# Designing a minibinder for a GAT domain-containing protein

The target is a GAT domain-containing protein from Araneus ventricosus.

Target sequence: MGKNMLQKLNRLRGTIRNRVTRLNKAAESYEPPATQEESEMILNQKLQNVSELKAQMKKLLADYLDLPDSTNLEETLEVIYNMEEEIEDLQVKFKILITKYCKAPNADNGPMTVHKPKLKIPDLPLPEFMGKYEEYK

Starting binder: SLRNNKFELAYLEYKYAEIQADHRENKAHGRPRYSEEIYQKLKAIMERRIRQTKEMIAKTEAEIAAAMQ

All structures and binding outcomes here are model predictions, not experimental findings.

## Round 1

What does E13Q, in the binder's first helix, do?

It gives a better predicted binder and becomes the working design. Neither residue touches the target steadily, so the contacts do not explain the gain. The pose shifts, and the binder's R49 moves its packing from target K54 to K58.

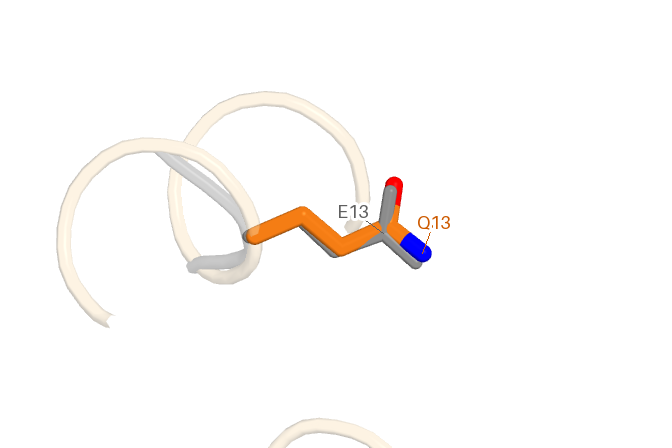
E13Q, with the old side chain gray and the new one orange; target residues, blue in these close-ups, are too distant to appear. In every panel, a dashed line is a polar contact in that particular model; the description keeps to bonds found in a majority of the models.

## Round 2

How do N4E, Y14G and Q52D fare together?

The variant ranks far lower, with no reliable pose. N4 and Y14, in the first helix, had no steady target contact, while Q52, in the second, hydrogen-bonded to target E88. Glycine may weaken the helix and aspartate may repel E88, but neither effect is isolated.

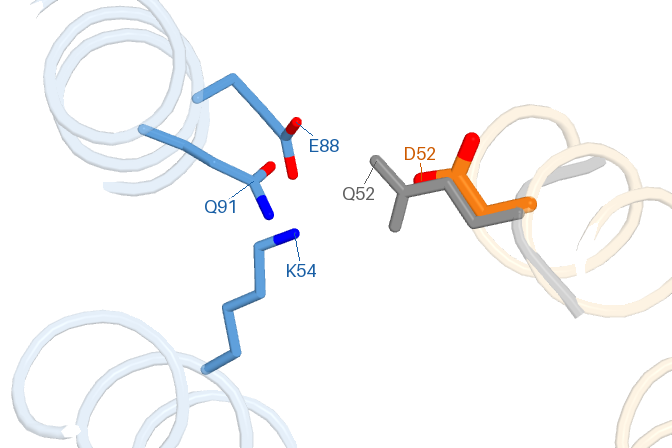
Q52D, overlaid on the earlier pose, with target K54, E88 and Q91.

## Round 3

What follows from E8F, Y34L and M46L?

Predicted affinity is far lower, and the binder's placement becomes uncertain. E8 formed a salt bridge with target K58, which phenylalanine cannot do. Y34, in the loop, lay against target L77, and M46 had no steady contact. The lost bridge is one plausible cause.

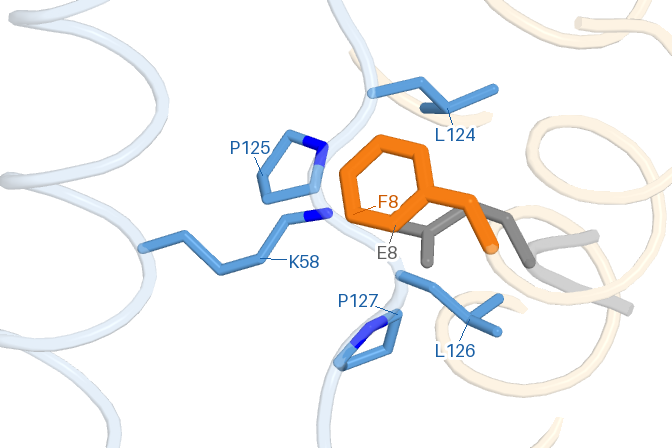
E8F, overlaid on the earlier pose, with target K58 and L124 to P127.

## Round 4

How does the binder respond to E8D, K41E and I45M?

It scores far below the working design and finds no convincing pose. Aspartate shortens the acid that reached target K58. In the second helix, K41E puts a negative charge where lysine paired with target E78, and I45M replaces a branched side chain resting against target Y81 and E84. Any of these could contribute.

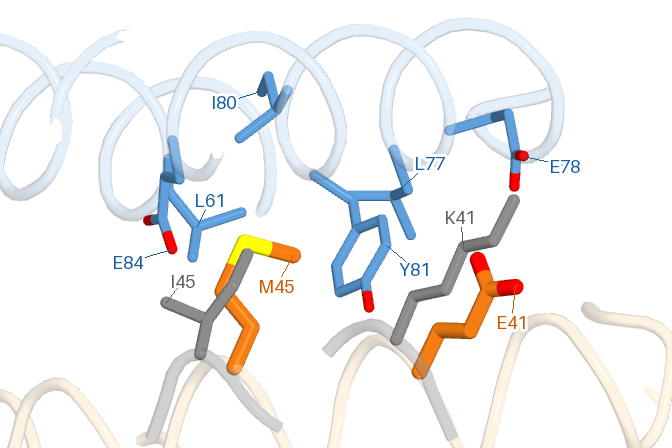
I45M and K41E with target L61, L77, E78, I80, Y81 and E84.

## Round 5

What happens when K6R is paired with Q52D?

The result is a much poorer predicted binder, without a dependable pose. K6R keeps the charge at a first-helix position with no steady contact. Q52D sets an acid beside target E88, making repulsion a candidate cause, though the pair cannot be separated here.

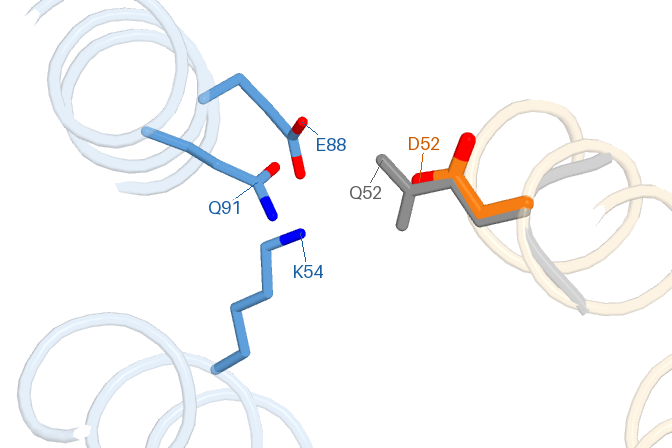
Q52D, overlaid on the earlier pose, near target K54, E88 and Q91.

## Round 6

Where do E8V, K15F and Q52Y leave the design?

It ranks far lower and cannot be placed with confidence. Valine cannot form E8's bridge to target K58, and tyrosine adds bulk where Q52 bonded to target E88. K15, in the first helix, only grazed target M130. Trading three polar side chains for more hydrophobic ones may suit these charged surroundings poorly.

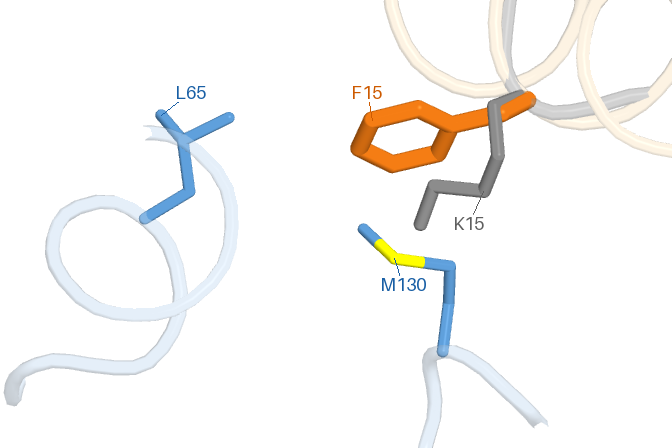
K15F, overlaid on the earlier pose, with target L65 and M130.

## Round 7

What is the effect of N4G, E8M and I45K?

Predicted affinity is much lower, with no trustworthy pose. N4 had no steady contact, but methionine removes the charge facing target K58, and lysine puts a charge where I45 met target Y81 and E84. All four variants replacing E8 have fared badly, which suggests its bridge matters, although each carries other mutations.

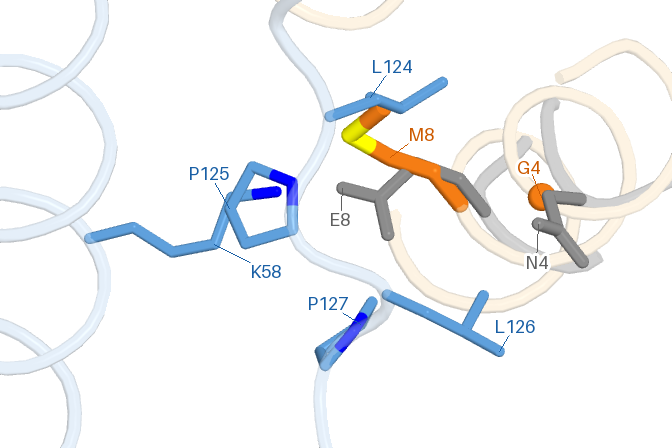
E8M and N4G, overlaid on the earlier pose, with target K58 and L124 to P127.

## Round 8

How does combining N4E with R49Y turn out?

This variant scores above the working design and replaces it. Position 4 still has no steady contact. In the second helix, R49 lay against target K58 and formed a salt bridge with E84. Tyrosine rests against K58, L61 and E84, and hydrogen-bonds to E84 and the backbone of M57.

As the pose shifts, binder L42 gains target L77, and I45 trades E84 for I80. A ring with a polar tip seems to suit this mixed site, though N4E may share the credit.

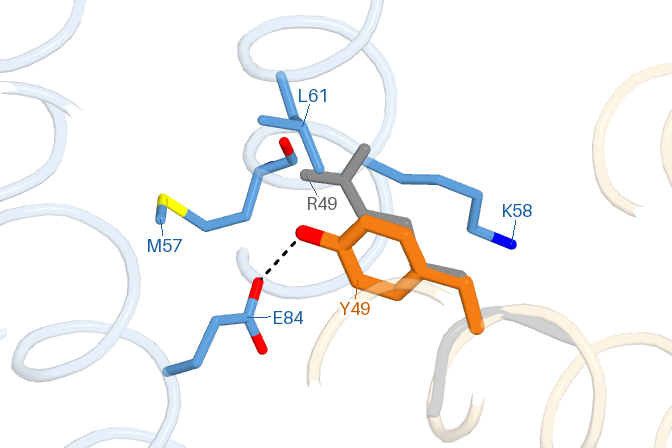
R49Y with target M57, K58, L61 and E84.

## Round 9

What does Y34L do on its own?

It ranks higher and is carried forward. Leucine keeps the loop's contact with target L77, the pose shifts, and binder I45 regains target E84. A smaller aliphatic side chain may fit L77 more comfortably. This hints that the other mutations caused the loss in round 3, although the background differs.

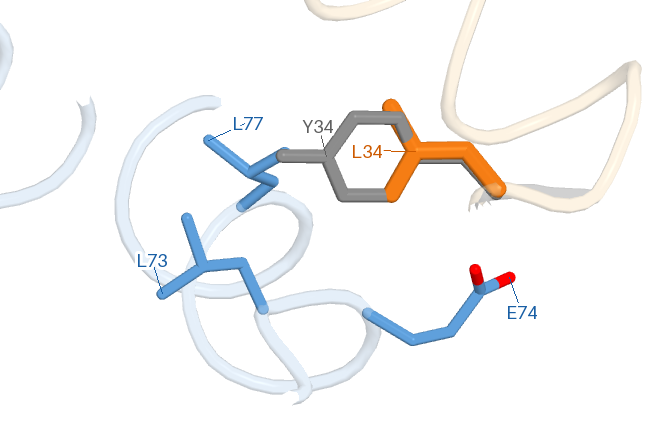
Y34L with target L73, E74 and L77.

## Round 10

Does K59E, in the second helix, change the prediction?

Predicted affinity is about the same, and the mutation is not kept. The pose shifts, but neither side chain has a steady target contact, which probably explains why reversing the charge matters little.

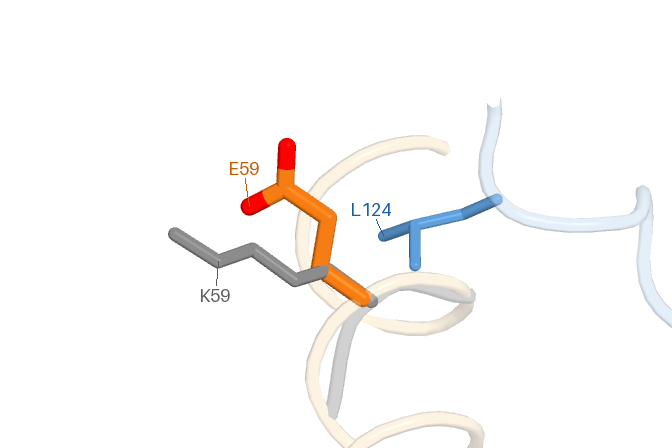
K59E with target L124.

## Round 11

What comes of I38E, R48F and K59Y?

They make a far poorer predicted binder with no settled pose. I38, early in the second helix, nestled against target E74, L77 and E78, so glutamate there would face two acids. R48F removes a salt bridge to target E85, while K59 had no steady contact. The first two mutations are the likelier causes.

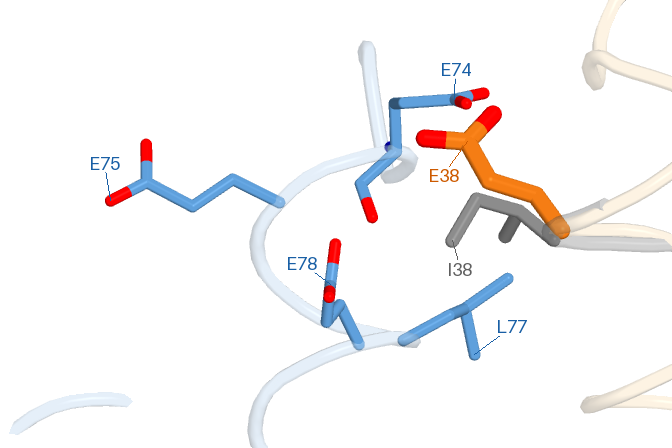
I38E, overlaid on the earlier pose, with target E74, E75, L77 and E78.

## Round 12

How do the neighboring mutations Y14W and K15P fare?

The variant ranks lower. Position 14 has no steady contact before or after. K15, which by now forms a salt bridge with target D66, loses it on becoming proline, and the pose shifts. The missing bridge and proline's tendency to disrupt helices could both contribute.

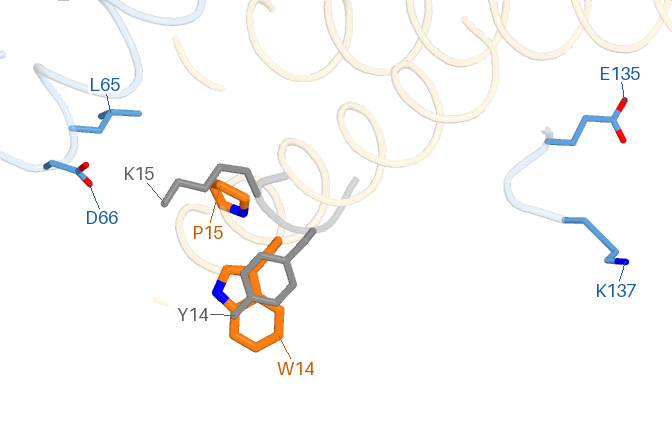
K15P and Y14W with target L65, D66, E135 and K137.

## Round 13

What does Q52D do by itself?

It scores about level with the working design and is not adopted. The hydrogen bond to target E88 gives way to a close pairing of like charges, but binder R48 gains salt bridges to target E84 and E88, perhaps compensating. Repulsion alone is therefore a doubtful explanation for rounds 2 and 5, though their background differs.

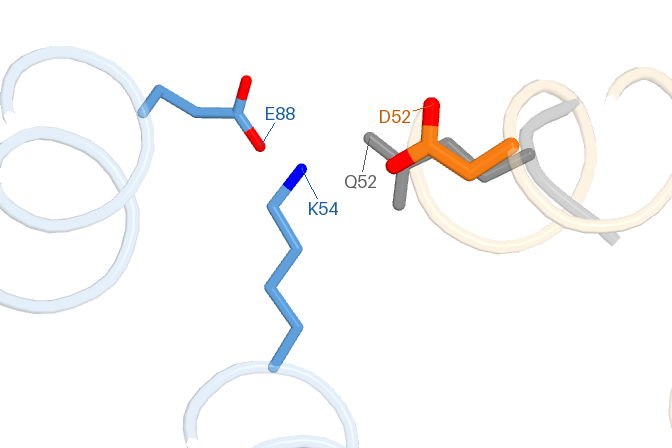
Q52D with target K54 and E88.

## Round 14

What happens with K15R, M46Y and Q52D together?

Predicted affinity is higher, and all three enter the working design. R15 preserves the bridge to target D66. M46, in the second helix, only brushed target L61, whereas tyrosine lies against both L61 and L65. D52 again sits near target E88.

In the shifted pose, binder I19 reaches target L65, and R33 gains contact with L73 and a hydrogen bond to the P68 backbone. Fuller coverage of the leucines plausibly helps, but neither M46Y nor K15R is tested alone.

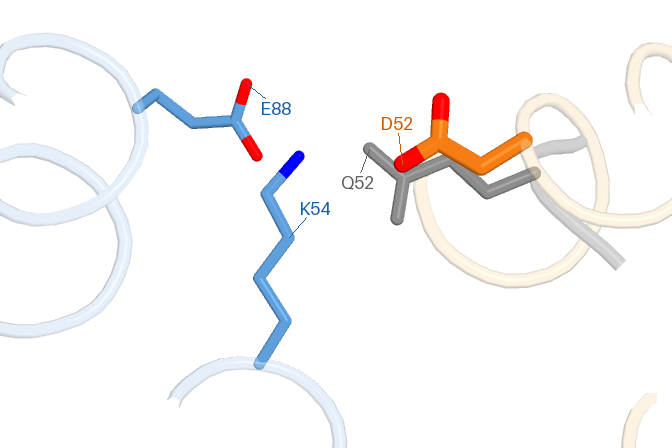
Q52D beside target K54 and E88.

## Round 15

How does the design take L34M, I38S and A44I?

It ranks about the same, so the working design stands. M34 still meets target L77. S38 keeps L77 and hydrogen-bonds to E74 but loses isoleucine's packing with E74 and E78. In the second helix, I44 rests against target Y81, which alanine hardly reached.

Binder R33 gains backbone hydrogen bonds to target L65, L67 and L73, while K41 loses packing with E78 and I45 with L61. Gains and losses may cancel.

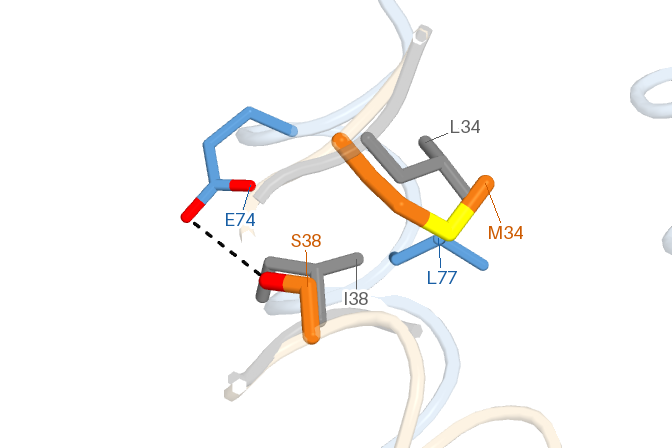
I38S and L34M with target E74 and L77.

## Round 16

What results from R33Q with K41E?

The variant scores far below the working design, and its pose is unresolved. R33, in the loop, formed a salt bridge with target D69 and also engaged P68 and L73. K41 paired with target E78 and leaned against Y81. Removing one positive charge and reversing another probably mismatches this acidic surface, though their shares are unknown.

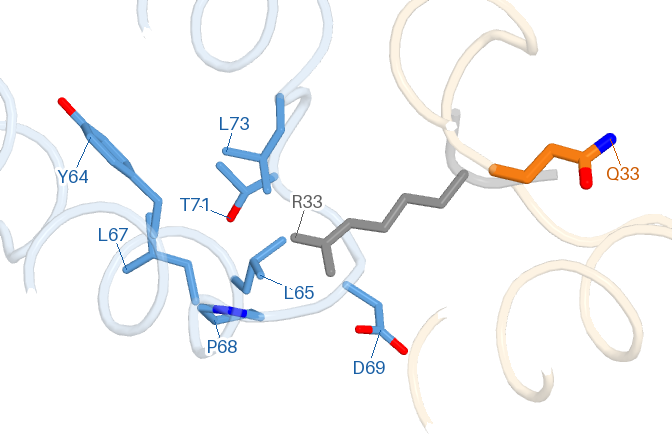
R33Q, overlaid on the earlier pose, with target residues including P68, D69 and L73.

## The final design and what the target wants

The best design, from round 14, carries N4E, E13Q, K15R, Y34L, M46Y, R49Y and Q52D. It ranks far higher than the start and has a confidently predicted interface.

Final binder: SLRENKFELAYLQYRYAEIQADHRENKAHGRPRLSEEIYQKLKAIYERYIRDTKEMIAKTEAEIAAAMQ

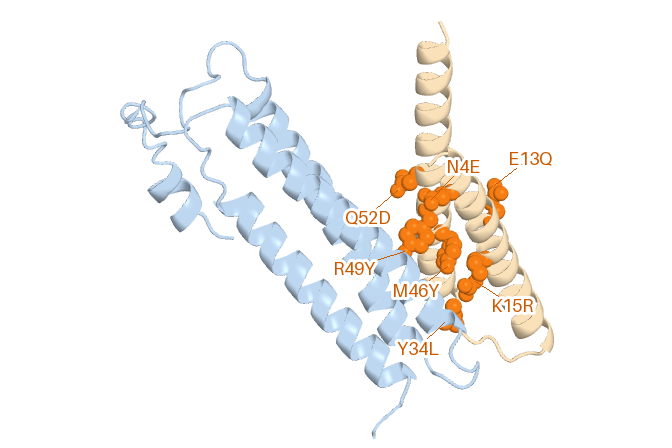
The final complex, with the target pale blue, the binder pale orange and the changed side chains as orange spheres.

The predictions favor hydrophobic coverage of target L61, L65, L77 and Y81, supplied by binder I19, L34, I38, L42, I45 and Y46. At position 49 they favor a tyrosine that can both cover target L61 and hydrogen-bond to E84.

Around this core they favor complementary charges: binder E8 for target K58, and basic residues at 15, 33, 41 and 48 for D66, D69, E78 and E85. Binder S35 adds hydrogen bonds to target E74. Position 59 tolerates an acid, as does 52 in the later designs.

The changes to avoid, on evidence from combined mutations, are replacing E8, placing acids at 38 or 41, removing the positive charge at 33 or 48, and putting proline or glycine into the first helix.